Interviewer: The target is 6,7-dimethyl-8-ribityllumazine synthase 1 from Legionellaceae: MPKILIISSGIHKDLASEQLGLCETLVKNAGYDYQVELLQAGAYEIPFVINTYHQQKTFDGYIALGLILKLNLDHYEHIMSHIRYCFTQFALNDVVVGNGIITGSTIEELSEHVRSSNPCLSAYPSAFNAVDCLIKLKSKIAPQLS

The starting minibinder is: GYVFESKEEAQEMLDEIMEDLQEIKDELQEARDEGDERAYRRIKRRHDRKANRYAWMVDPLILALDLSDAETSEIAKLMNNPV

Designer: All structures and binding effects here are predictions from computer models, not measurements.

Interviewer: In the first round, does mutating binder Ile62 to Lys hurt binding?

Designer: Yes, predicted binding falls. Ile62, in the binder's second helix, rests against target Ile11, and with lysine no reliable pose emerges. A charged group is probably a poor partner for that hydrophobic side chain. The starting design remains the parent sequence, the best so far.

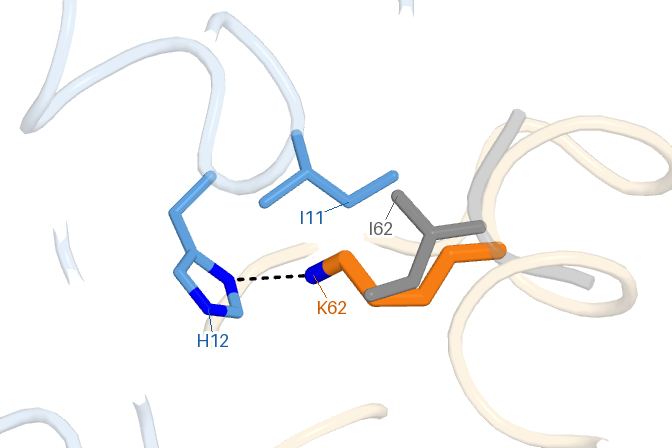
Ile62 to Lys near target Ile11 and His12, with the old side chain gray, the new one orange and target residues blue. Here and below, any dashes link polar atoms that lie close in one sampled model; the text goes by what most predictions agree on, which may be fewer bonds.

Interviewer: Is the variant with Ala55 to Phe and Ser68 to Asp an improvement?

Designer: No, a predicted regression. In the second helix, Phe55 keeps alanine's contacts with target Leu71 and His75 and adds Asn72, while loop position 68 only grazes the target either way. Binder Ala76 loses target Leu69, so the ring may shift the fit, though either mutation could be responsible.

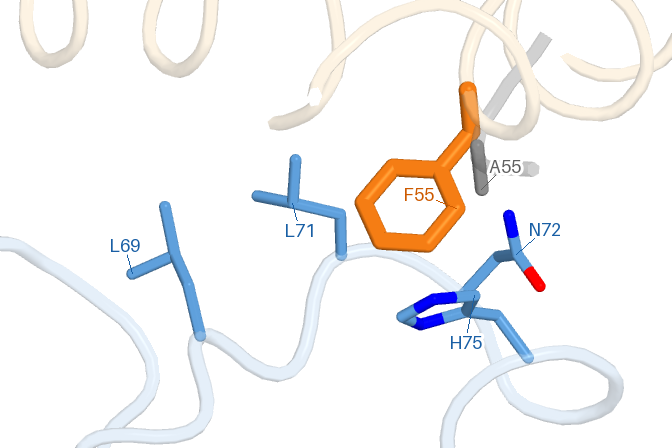
Ala55 to Phe, with target Leu69, Leu71, Asn72 and His75.

Interviewer: If I drop Asn80 to Gln from the panel, do I miss a better binder?

Designer: Yes, it's predicted to bind better, and it joins the parent sequence. From the third helix, both amides hydrogen-bond to the backbone of target Lys70 and Ser105 and touch Leu71. Binder Asp69 also gains contact with target Ile107. Glutamine's extra length may let the helix settle more comfortably while keeping those bonds.

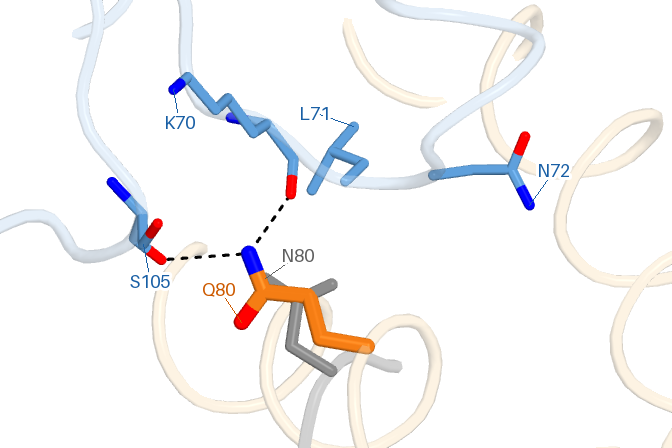
Asn80 to Gln, with target Lys70, Leu71 and Ser105.

Interviewer: Suppose the parent sequence acquires Ser73 to His and Met79 to Trp. Which way does binding move?

Designer: Probably nowhere; the prediction is flat, so neither stays. In the third helix, His73 leans on target Ile107, which serine only brushed, and Trp79 takes over methionine's contact with target Leu71. But binder Gln80 loses its bond to target Lys70, and other contacts shift. Gains and losses may cancel.

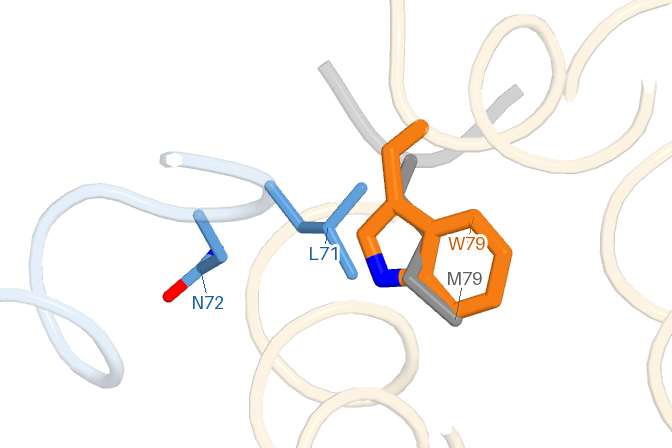
Met79 to Trp, with target Leu71 and Asn72.

Interviewer: Would Val58 to Glu with Asp66 to Trp leave binding unaffected?

Designer: No, predicted binding drops sharply, with no dependable pose. Val58, in the second helix, lay against target Leu71, while loop residue Asp66 made a salt bridge and a backbone hydrogen bond with target Lys13. The pair puts charge at a hydrophobic contact and removes it from an ionic one; either could matter.

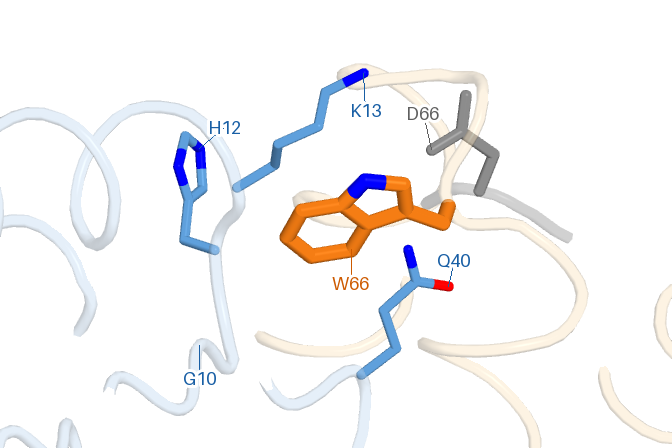
Asp66 to Trp, with target His12, Lys13 and Gln40.

Interviewer: Do Met13 to Arg and Thr72 to Ile hurt the binder?

Designer: No, they're predicted to help, and both enter the parent sequence. Binder position 13, in the first helix, has no lasting target contact either way. In the third helix, Ile72 sits against target His12, which threonine scarcely reached. That added nonpolar contact is a plausible cause, but the mutations aren't separated. The gain comes despite binder Asp66 losing its backbone bond to target Lys13.

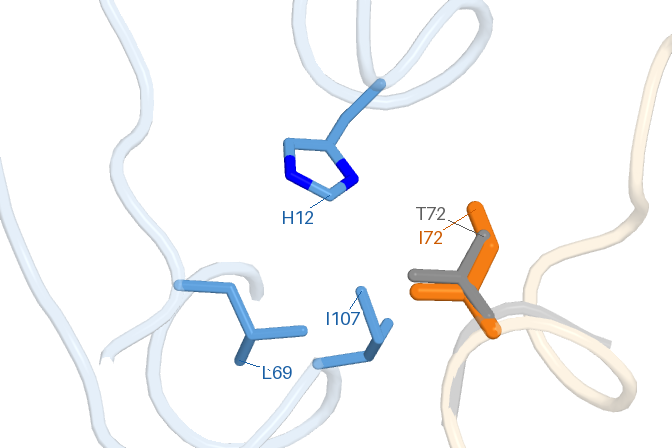
Thr72 to Ile, with target His12, Leu69 and Ile107.

Interviewer: Does Ala55 to Gly with Asp59 to Glu represent an improvement?

Designer: No, the models show a regression. Glycine gives up alanine's contacts with target Leu71 and His75. One turn along, Glu59 keeps target Ile11 and adds His75, but binder Asp48 and Asn52 lose hydrogen bonds to the target. Losing the methyl group may loosen both packing and helix, though glutamate could share the blame.

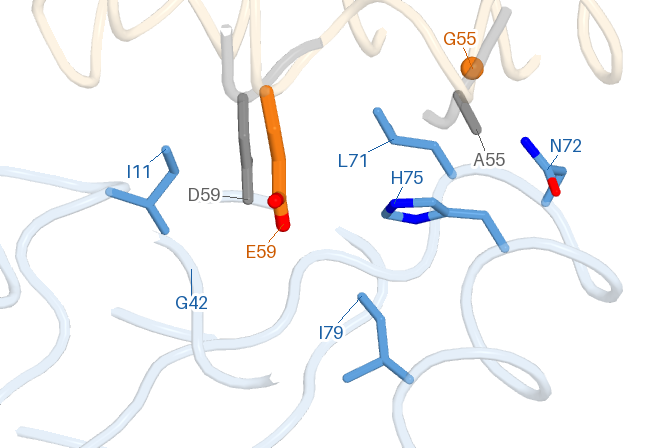
Asp59 to Glu and Ala55 to Gly, with target Ile11, Leu71, Asn72 and His75.

Interviewer: Would skipping the combination of Asn52 to Asp, Ala55 to Phe and Ile72 to Phe cost me a better binder?

Designer: No, drop it; predicted binding declines steeply. In the second helix, Asp52 trades a hydrogen bond to target His75's backbone for one to Asn72, and brings negative charge near target Asp74. Both rings touch more of the target, Phe72 adding Leu69 and Leu71, yet binder Val58 loses Leu71. Crowding and repulsion are both possible explanations.

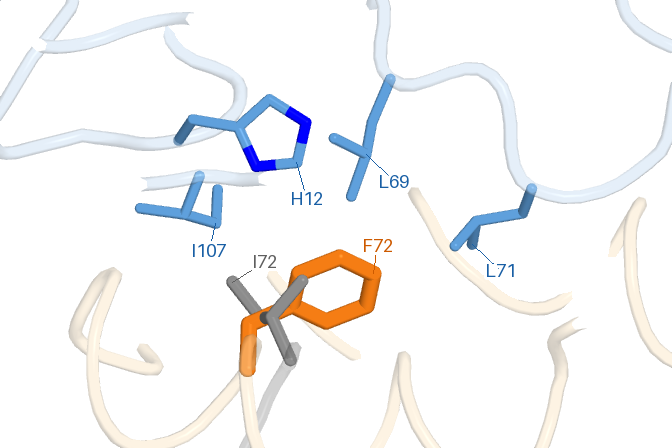
Ile72 to Phe, with target His12, Leu69, Leu71 and Ile107.

Interviewer: Where would binding go with Asn52 to Glu, Ile62 to Met and Met79 to Leu?

Designer: Upward, the models say, so all three join the parent sequence. Glu52 gives up the bond to target His75 and lies along target Asn72 and Asp74, despite sharing the latter's charge. Met62 keeps target Ile11 and reaches His12, which binder Ile72 releases. Leu79 keeps target Leu71. Better shape matching may explain it, but no single mutation can take the credit.

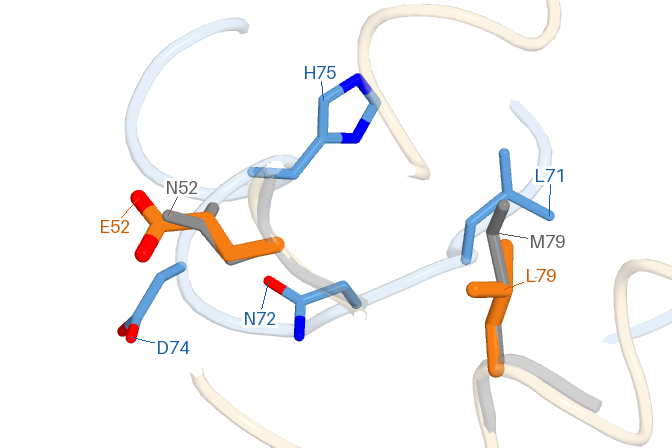
Asn52 to Glu and Met79 to Leu, with target Leu71, Asn72, Asp74 and His75.

Interviewer: Is it true that Ala76 to Ser leaves binding unaffected?

Designer: No, the predicted drop is large. This third-helix alanine only skims target Leu69 and Leu71; serine does the same and grazes Ser105. The contacts don't explain such a loss. Perhaps a hydroxyl is costly beside those leucines, or serine weakens the helix.

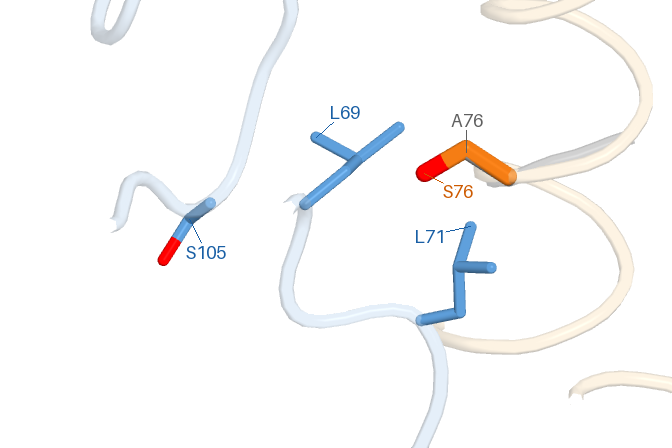
Ala76 to Ser, with target Leu69, Leu71 and Ser105.

Interviewer: Is binding hurt by Val58 to Asn, Asp59 to Phe and Gln80 to His together?

Designer: Yes, badly in the prediction, which finds no convincing pose. The mutations disturb Val58's contact with target Leu71, Asp59's with target Ile11, and Gln80's bonds to the target backbone. Any of those could be decisive.

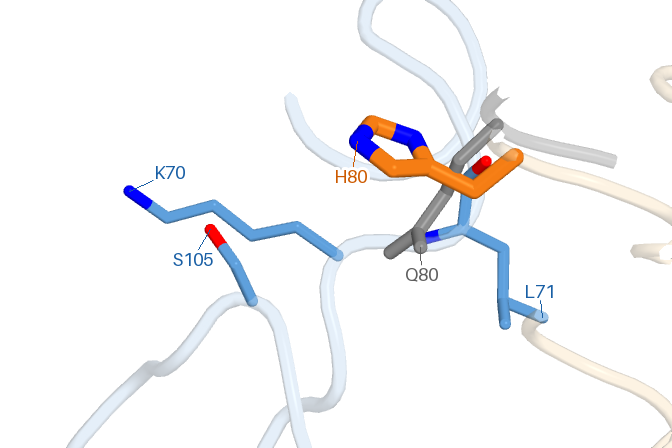
Gln80 to His, with target Lys70, Leu71 and Ser105.

Interviewer: Is the Leu79 to His variant an improvement?

Designer: No, it's predicted to be worse. Both side chains touch target Leu71, so the contacts alone don't account for it. Histidine's polar ring probably suits a leucine less well. Size seems a weaker explanation, since the variant carrying tryptophan here held level.

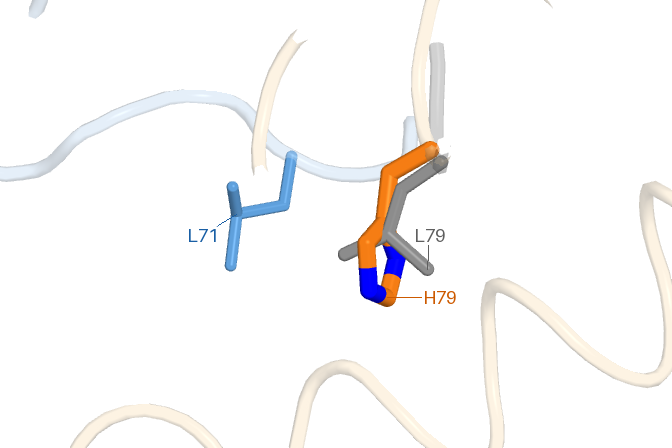
Leu79 to His, with target Leu71.

Interviewer: I'm tempted to drop Glu52 to Asp. Would I miss a better binder?

Designer: No, binding is expected to decline. Aspartate stays beside target Asp74 with the same charge and gains a hydrogen bond to target His75's backbone, but loses the packing against target Asn72. Glutamate's longer reach appears to be worth more than that bond.

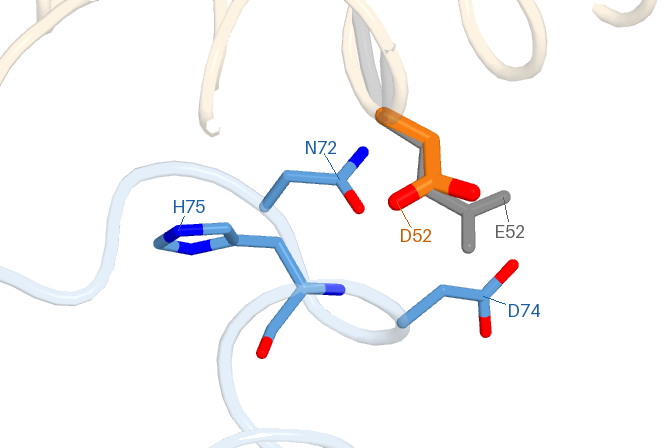
Glu52 to Asp, with target Asn72, Asp74 and His75.

Interviewer: If the parent sequence acquires Glu52 to Leu, Leu79 to Arg and Gln80 to Phe, how does binding move?

Designer: Far downward, most likely, and the models can't settle on a pose. Arginine puts charge where leucine met target Leu71, phenylalanine's side chain can't hydrogen-bond to target Lys70 and Ser105, and Leu52 replaces the glutamate along target Asn72 and Asp74. Their separate effects are unknown.

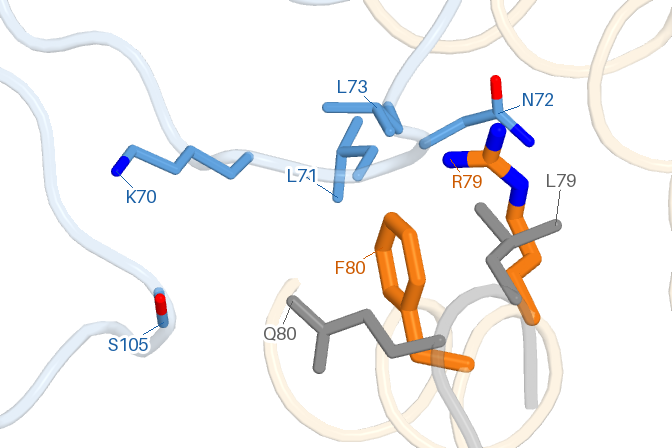
Gln80 to Phe and Leu79 to Arg, with target Lys70, Leu71 and Ser105.

Interviewer: Would binding be unaffected by Glu52 to Ala with Leu79 to Val?

Designer: No, it's predicted to fall a long way. Ala52 loses target Asp74 and hardly reaches target Asn72. Val79 still touches target Leu71, but is shorter and less suited to a helix. Removing the charge clash evidently doesn't make up for trimming both side chains.

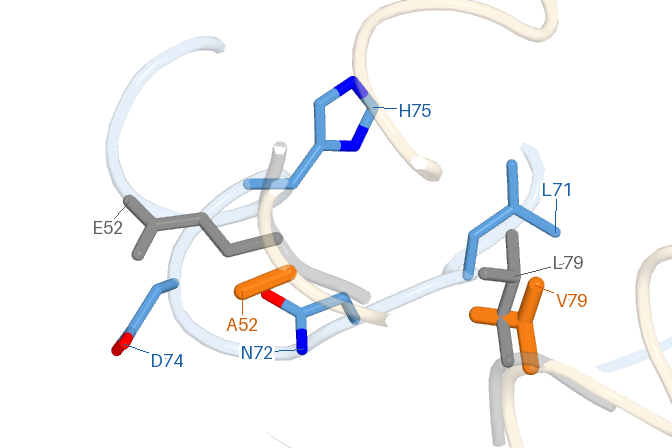
Glu52 to Ala and Leu79 to Val, with target Leu71, Asn72 and Asp74.

Interviewer: Do Leu63 to Met, Ile72 to Ala and Leu79 to Met hurt binding?

Designer: Yes, the computed loss is large. Met63, in the second helix, keeps target Ile11 and Gln40 and adds Ala41, and Met79 keeps target Leu71. Ala72, however, loses target Ile107, isoleucine's partner in the current parent sequence. That's the most visible packing loss, although this round doesn't isolate it.

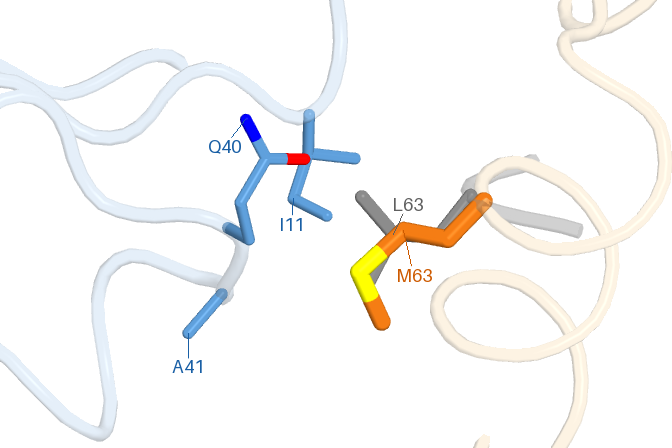
Leu63 to Met, with target Ile11, Gln40 and Ala41.

Interviewer: Is Glu52 to Gln with Leu63 to Gln an improvement?

Designer: No, a predicted step back. Gln52 removes the repulsion with target Asp74 but loses target Asn72. Gln63 keeps target Ile11 and swaps packing against target Gln40 for a hydrogen bond to its backbone. Again, lost packing may outweigh what looks like better polar chemistry.

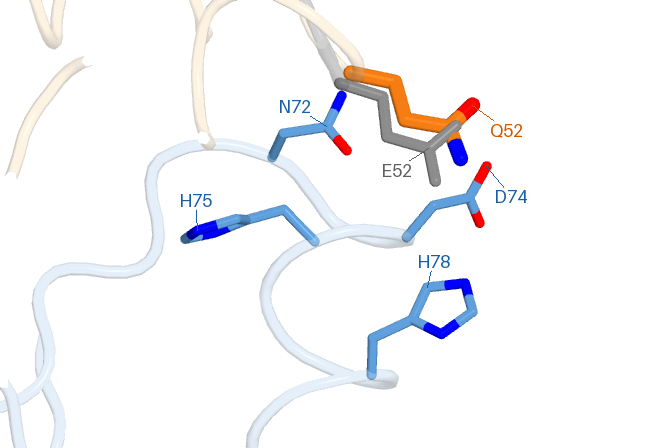
Glu52 to Gln, with target Asn72, Asp74 and His75.

Interviewer: Would leaving out Asp66 to Gln mean missing a better binder?

Designer: No, it's predicted to bind about the same, so the parent sequence stands. Asp66 now only brushes target Lys13, and glutamine makes no consistent contact. With the early salt bridge already gone, there seems little to lose.

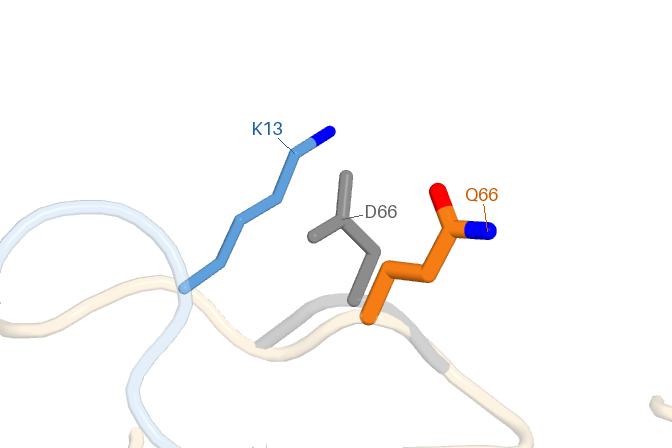
Asp66 to Gln, with target Lys13.

Interviewer: Which design comes out best overall?

Designer: The one carrying Arg13, Glu52, Met62, Ile72, Leu79 and Gln80, predicted to bind far better than the start, with a confidently modelled interface: GYVFESKEEAQERLDEIMEDLQEIKDELQEARDEGDERAYRRIKRRHDRKAERYAWMVDPLMLALDLSDAEISEIAKLLQNPV

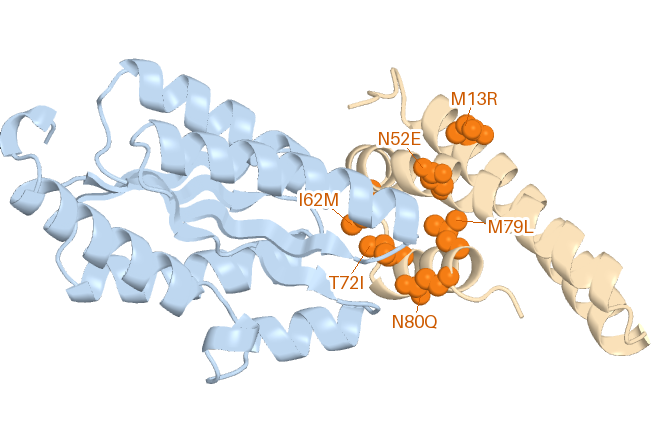
The final complex, with the target pale blue, the binder pale orange and side chains that differ from the start as orange spheres.

Interviewer: What does this target want from a binder?

Designer: The predictions favor close, mostly nonpolar packing from the second and third helices. Binder Ala55, Val58 and Leu79 surround target Leu71. Binder Asp59, Met62 and Leu63 cover target Ile11, and binder Asp69 and Ile72 meet target Ile107. Binder Trp56, never mutated, lies against target Tyr44, His75, His78 and Ile79.

Among polar residues, they favor glutamine at binder position 80, bonding to the backbone of target Lys70 and Ser105, and glutamate at 52, long enough to span target Asn72 and Asp74.

They argue against lysine at binder position 62, serine at 76, histidine at 79 and aspartate at 52. Less certainly, since these come in combinations, they disfavor glycine or phenylalanine at 55, polar residues at 58, alanine or phenylalanine at 72, and rings at 80. Extra contacts alone don't ensure better predicted binding.